The target was the DUF4259 domain-containing protein from Eubacteriales.

Target sequence: MGSWGVKALESDNGLDLIFLLRTEYLPNHKKLTLGGLIGFLKEEGFLGETVSEIDFLYDNTAIALAELYSEWQKTGKLNYDDEDSNVWSAITNFSASATARKDLLRRLRSIKNQVLDEDGEREIVELWKESNHWESWDKHLDSLIELLQQE

Starting minibinder sequence: SRAEARALRRETYGNFPPPPLSRAELEALFAVMLYAFRQVKSPAERREVYYEYQIKRSEAEKAR

Structure prediction before any mutation:
Amino acid sequence: MGSWGVKALESDNGLDLIFLLRTEYLPNHKKLTLGGLIGFLKEEGFLGETVSEIDFLYDNTAIALAELYSEWQKTGKLNYDDEDSNVWSAITNFSASATARKDLLRRLRSIKNQVLDEDGEREIVELWKESNHWESWDKHLDSLIELLQQE
Amino acid sequence: SRAEARALRRETYGNFPPPPLSRAELEALFAVMLYAFRQVKSPAERREVYYEYQIKRSEAEKAR
């Protein structure tokens, strides 16, 4: 259990998000919006209702959403299917309103700025600082923030 | 529990091992969690169900 790369999608929680979306969302949404994903994941409890609700799950989900959007912006594809499915590959569009980008950006900036939870910690930041991959993870987070700042 | 899941993450995060379970095995465990997840409504209960699943997944991984 843990991570096998610096991407949030390269983790246990990232695989769970991929499974959730394939099973419960993507079959009915071949054209994605970032706002739709945020709303769905709030309903499912994978994101907090607001940026002030801090939890490792919420932080990993927020970063993973930015990674999905970044992958689409770079390649025009999302390829998270296994051999026997084509649900992710059937996605034909992924757009993001200014409101949705600002919501996700606030969530990522809360992580970057190490805004503390009720126990005085930001767990995802502490985990990566304790790893041999802190600089790489920190640069990855910066690249996602930079992407979301674009109009 | 949330504390137990946090402790497990401190032991493994950033080590970059490949997942020891197959994709199908991981999906089967996730499907059981998702069913339990849908039986509760509060965010605290949902997070507890999810963290229990992570503990069970970690136990299954160690058994391999």
């Amino acid at each position: 259990m843990g991570s096998w790369g610096v991407k949030a999608l390269e983790s246990d929680n990232g695989l769970d998000l991929i499974f959730l979306l394939r099973t419960e969302y993507l079959p009915n949404h071949k054209k994605l919006t970032l706002g739709g994903l945020i709303g769905f994941l709030k309903e499912e409890g994978f994101l907090g209702e607001t940026v002030s609700e801090i939890d490792f799950l919420y932080d990993n989900t927020a970063i993973a959403l930015a990674e999905l959007y970044s992958e689409w912006q770079k390649t025009g594809k999302l390829n998270y299917d296994d051999e026997d499915s084509n649900v992710w590959s059937a996605i034909t569009n992924f757009s993001a309103s200014a409101t949705a980008r600002k919501d996700l950006l606030r969530r990522l900036r809360s992580i970057k700025n190490q805004v503390l939870d009720e126990d005085g910690e930001r767990e995802i930041v502490e985990l990566w600082k304790e790893s041999n991959h802190w600089e790489s993870w920190d640069k990855h987070l910066d690249s996602l923030i930079e992407l979301l700042q674009q109009e | 529990s949330r504390a137990e899941a946090r402790a497990l993450r401190r032991e493994t995060y950033g080590n970059f091992p490949p997942p020891p379970l197959s994709r199908a095995e991981l999906e089967a465990l996730f499907a059981v969690m998702l069913y339990a997840f849908r039986q509760v409504k509060s965010p605290a209960e949902r997070r507890e169900v999810y963290y229990e699943y992570q503990i069970k997944r970690s136990e299954a991984e160690k058994a391999r």

All structures and binding changes described here were predicted by computation, and none was measured.

## Candidate 1: Tyr53His

Predicted binding strength for the Tyr53His variant was higher than for the starting design. In the binder's third helix, Tyr53 had rested against target Asp16 and formed a hydrogen bond with it, and histidine did the same with a smaller ring. Elsewhere, binder Arg23 reached target Asp82, while binder Arg2 lost a salt bridge to target Asp55. The unchanged local contacts did not explain the gain, although the more compact side chain may have been easier to accommodate. This candidate became the running best.

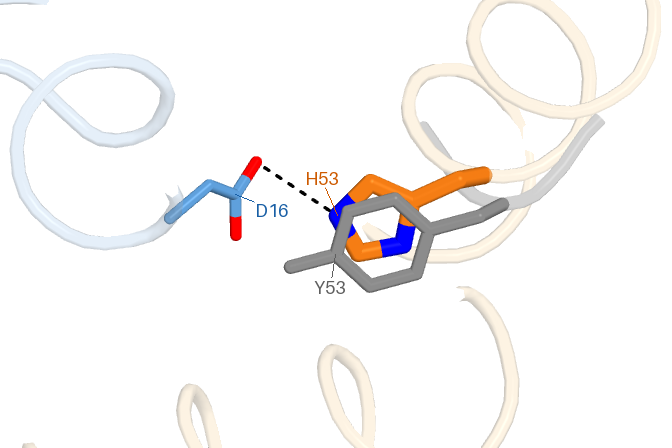
Tyr53His beside target Asp16, with the old side chain in gray, the new one in orange and target residues in blue. In every panel, a dashed line is a polar contact in that particular model; the discussion ignores those that don't recur across predictions.

## Candidate 2: Arg38His

With Arg38His on the binder, predicted affinity matched that of the running best. Arg38, in the second helix, had formed salt bridges with target Glu24 and Glu44. Histidine, which is shorter and mostly uncharged at neutral pH, kept only a hydrogen bond to Glu44. The salt bridges apparently added little, as is common where charged groups can be satisfied by water instead. The mutation was not kept.

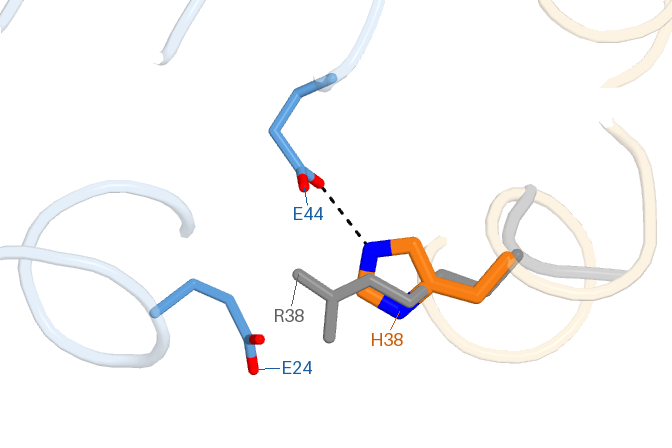
Arg38His with target Glu24 and Glu44.

## Candidate 3: Phe16Met

The Phe16Met variant was expected to bind the target as well as the running best. Phe16, in the loop after the binder's first helix, nestled among target Trp4, Gly5, Val6, Trp128 and His133, and its backbone formed a hydrogen bond with that of target Ser3. Methionine preserved all of these interactions. A long, flexible, nonpolar chain thus seemed able to stand in for the aromatic ring, but it offered no advantage, and Phe16 stayed.

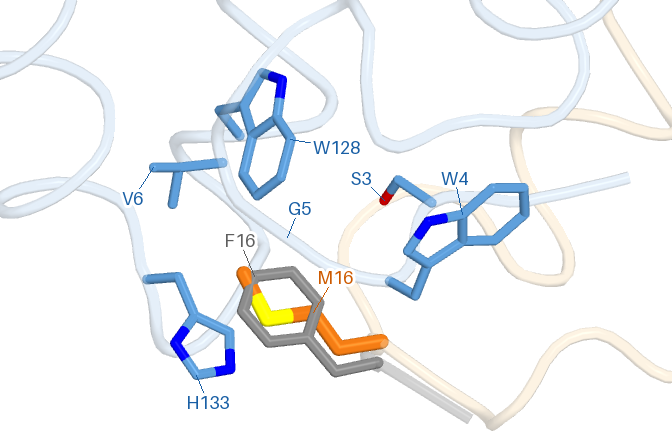
Phe16Met among target Ser3, Trp4, Gly5, Val6, Trp128 and His133.

## Candidate 4: Gln54Glu

In the Gln54Glu mutant, computed binding to the target was preserved. Gln54, in the binder's third helix, had touched target Met1 and formed a hydrogen bond with target Asn13. Glutamate retained the hydrogen bond but left Met1, which binder Glu61 now touched. The two side chains are nearly identical in shape and both accept hydrogen bonds, which may be why the added negative charge was tolerated. The running best was unchanged.

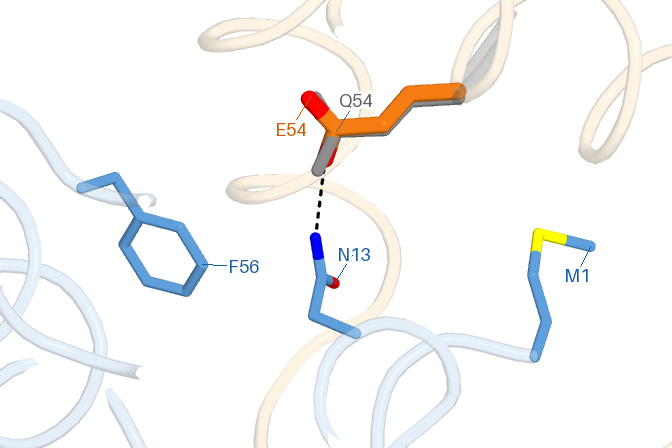
Gln54Glu near target Met1, Asn13 and Phe56.

## Candidate 5: Tyr50Glu

Predicted binding strength for the Tyr50Glu variant was far lower than for the running best. Tyr50, also in the third helix, had done two jobs: it lay against target Asn13, Asp16, Phe46 and Leu57, and it formed hydrogen bonds with Asn13 and Asp16. The glutamate variant could not be placed reliably on the target, so its contacts were unknown. The likely cause was that it removed a ring from a partly hydrophobic site while bringing a negative charge close to Asp16. It was discarded.

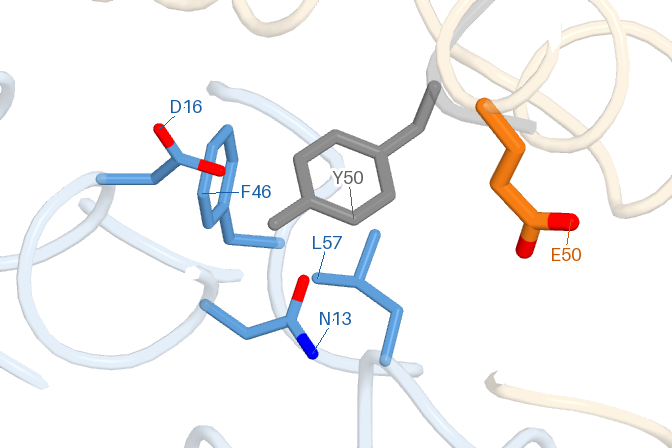
Tyr50Glu, laid onto the earlier design's pose, with target Asn13, Asp16, Phe46 and Leu57.

## Candidate 6: Arg46Tyr

With Arg46Tyr on the binder, modelled affinity fell sharply relative to the running best. Arg46, early in the third helix, had formed hydrogen bonds with the backbone of target Glu43 and Glu44. Tyrosine made neither bond and simply leaned against Glu44 and Gly45. Binder Phe37 also lost touch with target Gly45, and binder Tyr50 with target Phe46. A rigid, neutral ring was probably a poor replacement for a flexible, positive hydrogen-bond donor at this acidic spot, and it may have disturbed its neighbors as well. Arg46 was retained.

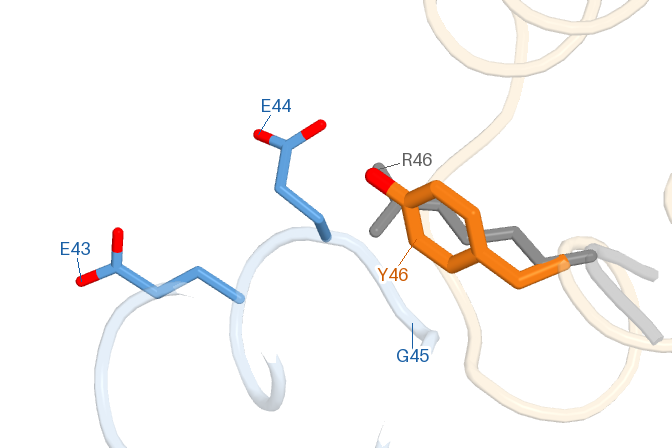
Arg46Tyr beside target Glu43, Glu44 and Gly45.

## Candidate 7: Phe30Trp

The Phe30Trp variant was predicted to bind the target less tightly than the running best. From the binder's second helix, Phe30 sat against target Asp16, Phe19 and Leu20, and the larger tryptophan reached only those same partners. Farther away, binder Arg23 lost its hydrogen bond to the backbone of target Tyr80, and binder Arg9 parted from target Leu127. Phenylalanine may already have filled the available space, so that extra bulk shifted the binder slightly. The mutation was dropped.

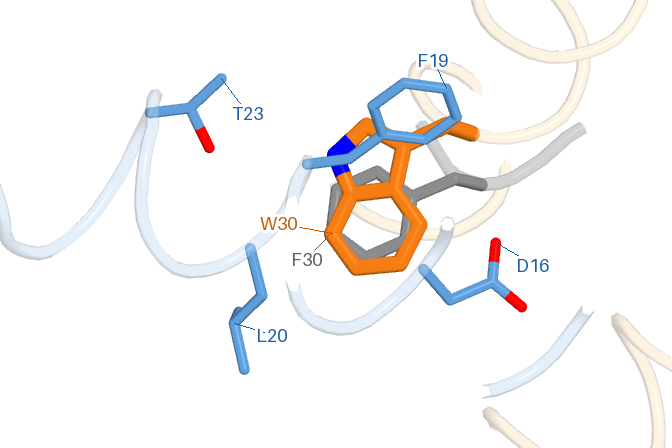
Phe30Trp with target Asp16, Phe19, Leu20 and Thr23.

## Candidate 8: Arg10Ile

The Arg10Ile mutant showed essentially unchanged target binding in the prediction. Arg10, in the binder's first helix, had combined a salt bridge to target Glu126 with a nonpolar contact to target Leu127. Isoleucine gave up the salt bridge but still met Leu127. This suggested that the charge was dispensable, or that a hydrophobic side chain beside the leucine made up for its loss. The candidate was not carried forward.

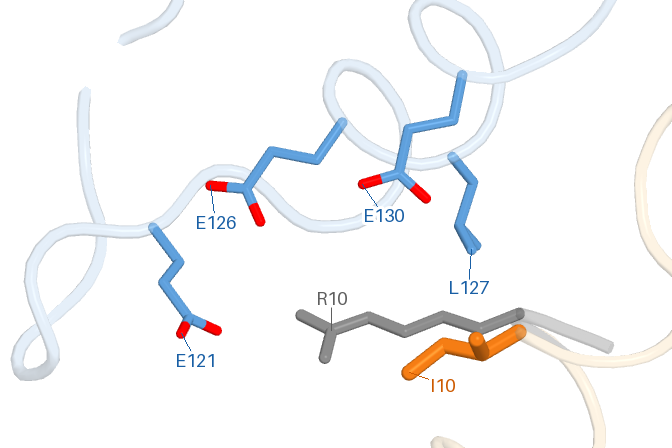
Arg10Ile near target Glu121, Glu126, Leu127 and Glu130.

## Candidate 9: Arg6His

Computed binding strength for the Arg6His variant was level with the running best. One turn earlier in the same helix, Arg6 had formed salt bridges with target Asp119, Glu121 and Glu123. Histidine stayed against Glu123 and formed a hydrogen bond with it, but the ionic pairs disappeared. As at position 38, a conspicuous network of charges seemed to be worth less than its appearance suggested. Arg6 remained in place.

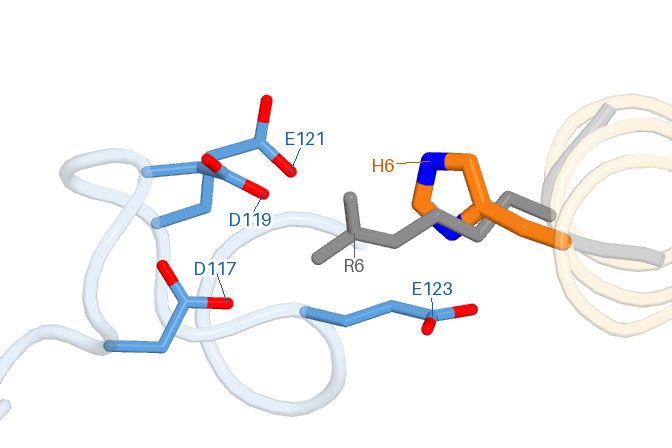
Arg6His facing target Asp117, Asp119, Glu121 and Glu123.

## Candidate 10: His53Ile

With His53Ile on the binder, expected affinity was about equal to that of the running best. Isoleucine could not reproduce the histidine's hydrogen bond to target Asp16, and it made no lasting contact with the target at all. That bond was therefore unlikely to be the source of the gain in the first candidate. A better reading was that size mattered, since histidine and isoleucine are both smaller than the original tyrosine. His53 was kept.

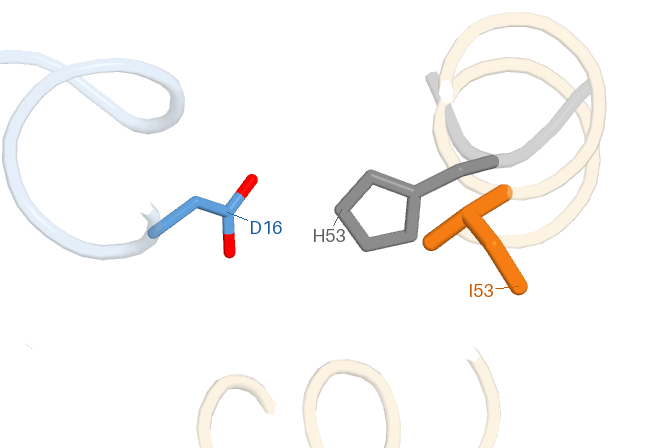
His53Ile beside target Asp16.

## Candidate 11: Met33Gln

The Met33Gln variant was expected to bind the target less tightly than the running best. Met33, in the binder's second helix, only grazed target Phe46, and glutamine had no persistent partner on the target. So faint a contact could hardly explain the decline alone. However, binder Arg23 and Leu26 both came away from target Phe19, which raised the possibility that the nonpolar methionine helped to hold this helix in position. The mutation was rejected.

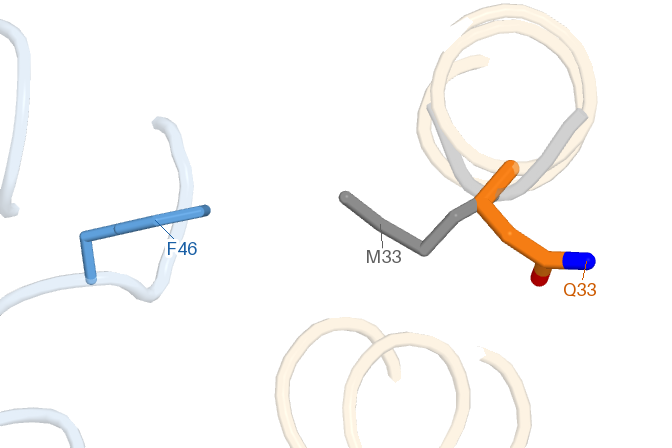
Met33Gln near target Phe46.

## Candidate 12: Arg2Lys

In the Arg2Lys mutant, modelled target binding was maintained. Near the start of the binder's first helix, Arg2 had formed salt bridges with target Asp117 and Asp119, whereas lysine paired with target Asp55. Arg2 itself had moved among these aspartates in earlier candidates. The position appeared to face a broadly acidic surface on which no particular pairing was required. The running best stood.

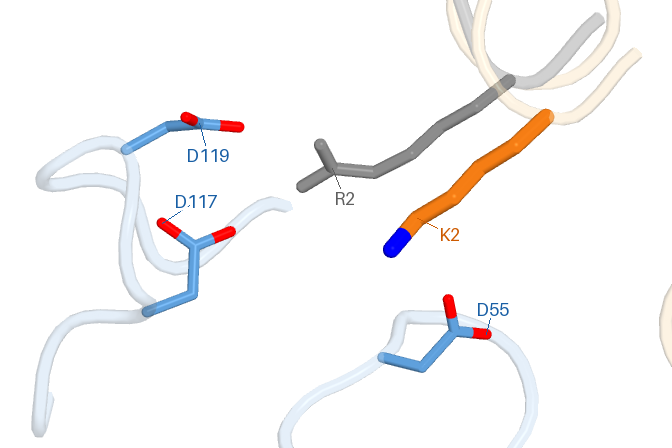
Arg2Lys with target Asp55, Asp117 and Asp119.

## Candidate 13: Arg46Lys

Predicted binding strength for the Arg46Lys variant exceeded that of the running best. Lysine kept the hydrogen bond to the backbone of target Glu44 and lost the one to Glu43, while binder Tyr13 gained a hydrogen bond to target Ser11. These contacts did not clearly account for the improvement. Unlike tyrosine at this position, lysine preserved both flexibility and positive charge, and its smaller tip may have fitted the backbone site more easily than arginine's. The new running best carried Lys46 and His53.

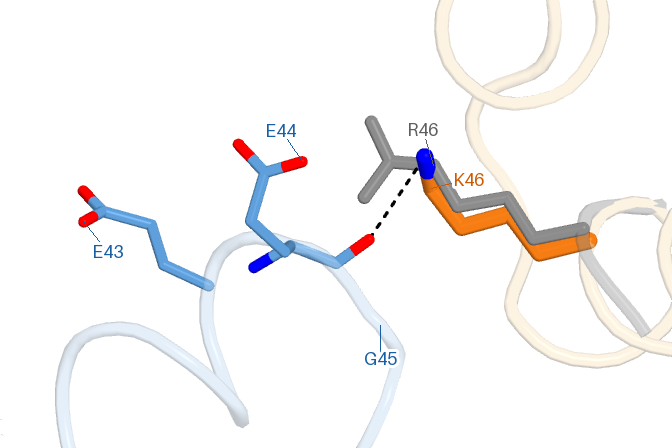
Arg46Lys beside target Glu43, Glu44 and Gly45.

## Candidate 14: Phe16Leu

With Phe16Leu on the binder, computed affinity decreased relative to the running best. Leucine maintained the backbone hydrogen bond to target Ser3 and still touched target Trp4, Gly5, Trp128 and His133, but it no longer reached Val6. Both phenylalanine and methionine had made that contact. Hydrophobicity alone therefore seemed insufficient, and the shorter, branched leucine probably left part of the pocket unfilled. Phe16 was retained.

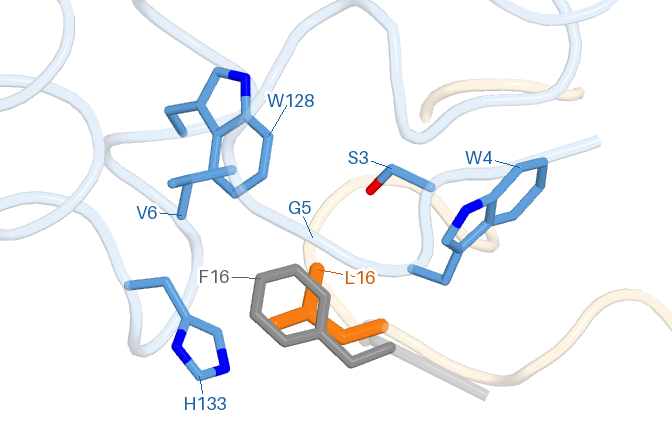
Phe16Leu among target Ser3, Trp4, Gly5, Val6, Trp128 and His133.

## Candidate 15: Leu26Tyr

The Leu26Tyr variant was predicted to bind the target more tightly than the running best. Leu26, in the binder's second helix, had touched only target Phe19, and even that contact had lapsed in several candidates. Tyrosine kept Phe19 and extended to target Asp12 and Leu15. In contrast to tryptophan at position 30, the larger side chain found new partners, and covering this extra surface plausibly produced the gain. The mutation joined Lys46 and His53 in the running best.

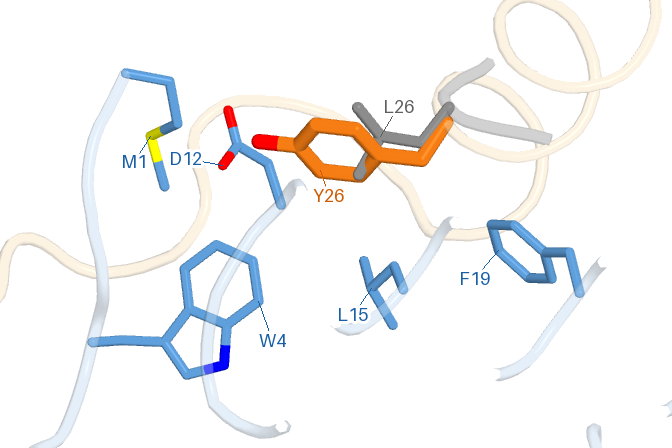
Leu26Tyr with target Met1, Trp4, Asp12, Leu15 and Phe19.

## Candidate 16: His53Tyr

In the His53Tyr mutant, predicted target binding was diminished. The restored tyrosine touched target Asp16 and formed a hydrogen bond with it, just as histidine had. The binder's loop, however, loosened its hold: Gly14 lost a hydrogen bond to target His133, and Phe16 lost both its backbone bond to target Ser3 and its contact with Val6. The result agreed with the first candidate, and again suggested that a bulky residue at position 53 hindered the overall fit. His53 stayed.

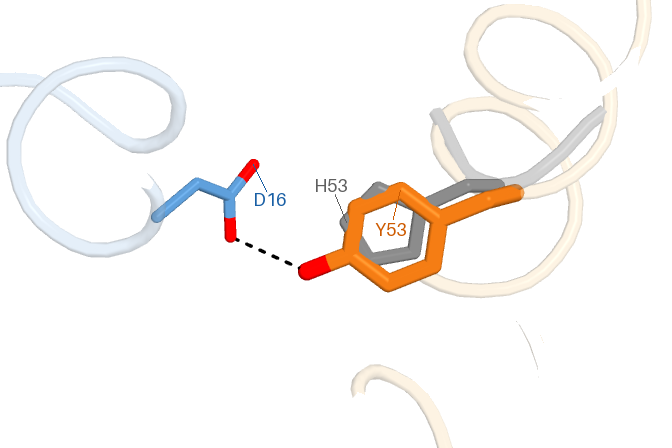
His53Tyr beside target Asp16.

## The resulting design

The best design overall was candidate 15, which carried Leu26Tyr/Arg46Lys/Tyr53His. It was predicted to bind far better than the starting design, and its interface was modelled with confidence.

Final sequence: SRAEARALRRETYGNFPPPPLSRAEYEALFAVMLYAFRQVKSPAEKREVYYEHQIKRSEAEKAR

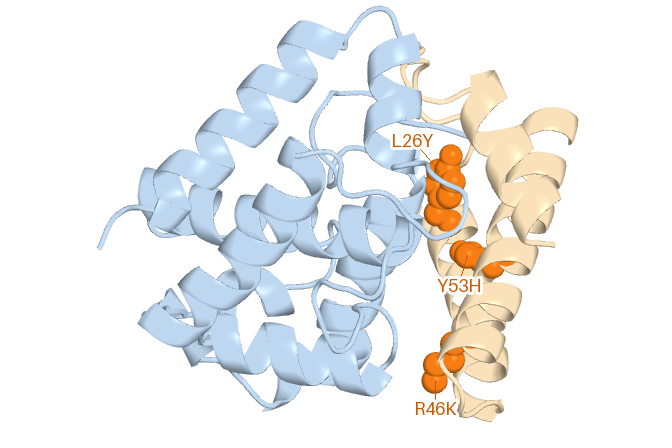
The whole final complex, with the target in pale blue, the binder in pale orange and the side chains that differ from the start as orange spheres.

## What the target wants from a binder

The predictions favored an interface carried by well-fitted aromatic and nonpolar side chains. On the binder, Tyr50 supplied both a ring and hydrogen bonds at the site formed by target Asn13, Asp16, Phe46 and Leu57. Position 16 called for phenylalanine or methionine, long enough to reach target Val6. Along the second helix, the preferred residues were tyrosine at 26, spanning target Asp12, Leu15 and Phe19, phenylalanine at 30, and methionine at 33.

Position 46 favored a flexible, positive donor for the backbone of target Glu44, with lysine ahead of arginine. Position 53 did best with a moderately sized residue, histidine or isoleucine. The arginines at 2, 6, 10 and 38 suited the acidic target surface, yet each could be replaced singly with little predicted effect, as could Gln54.

The changes the predictions argued against most strongly were glutamate at 50 and tyrosine at 46. They also disfavored extra bulk at 30 or 53, the shorter leucine at 16, and the polar glutamine at 33.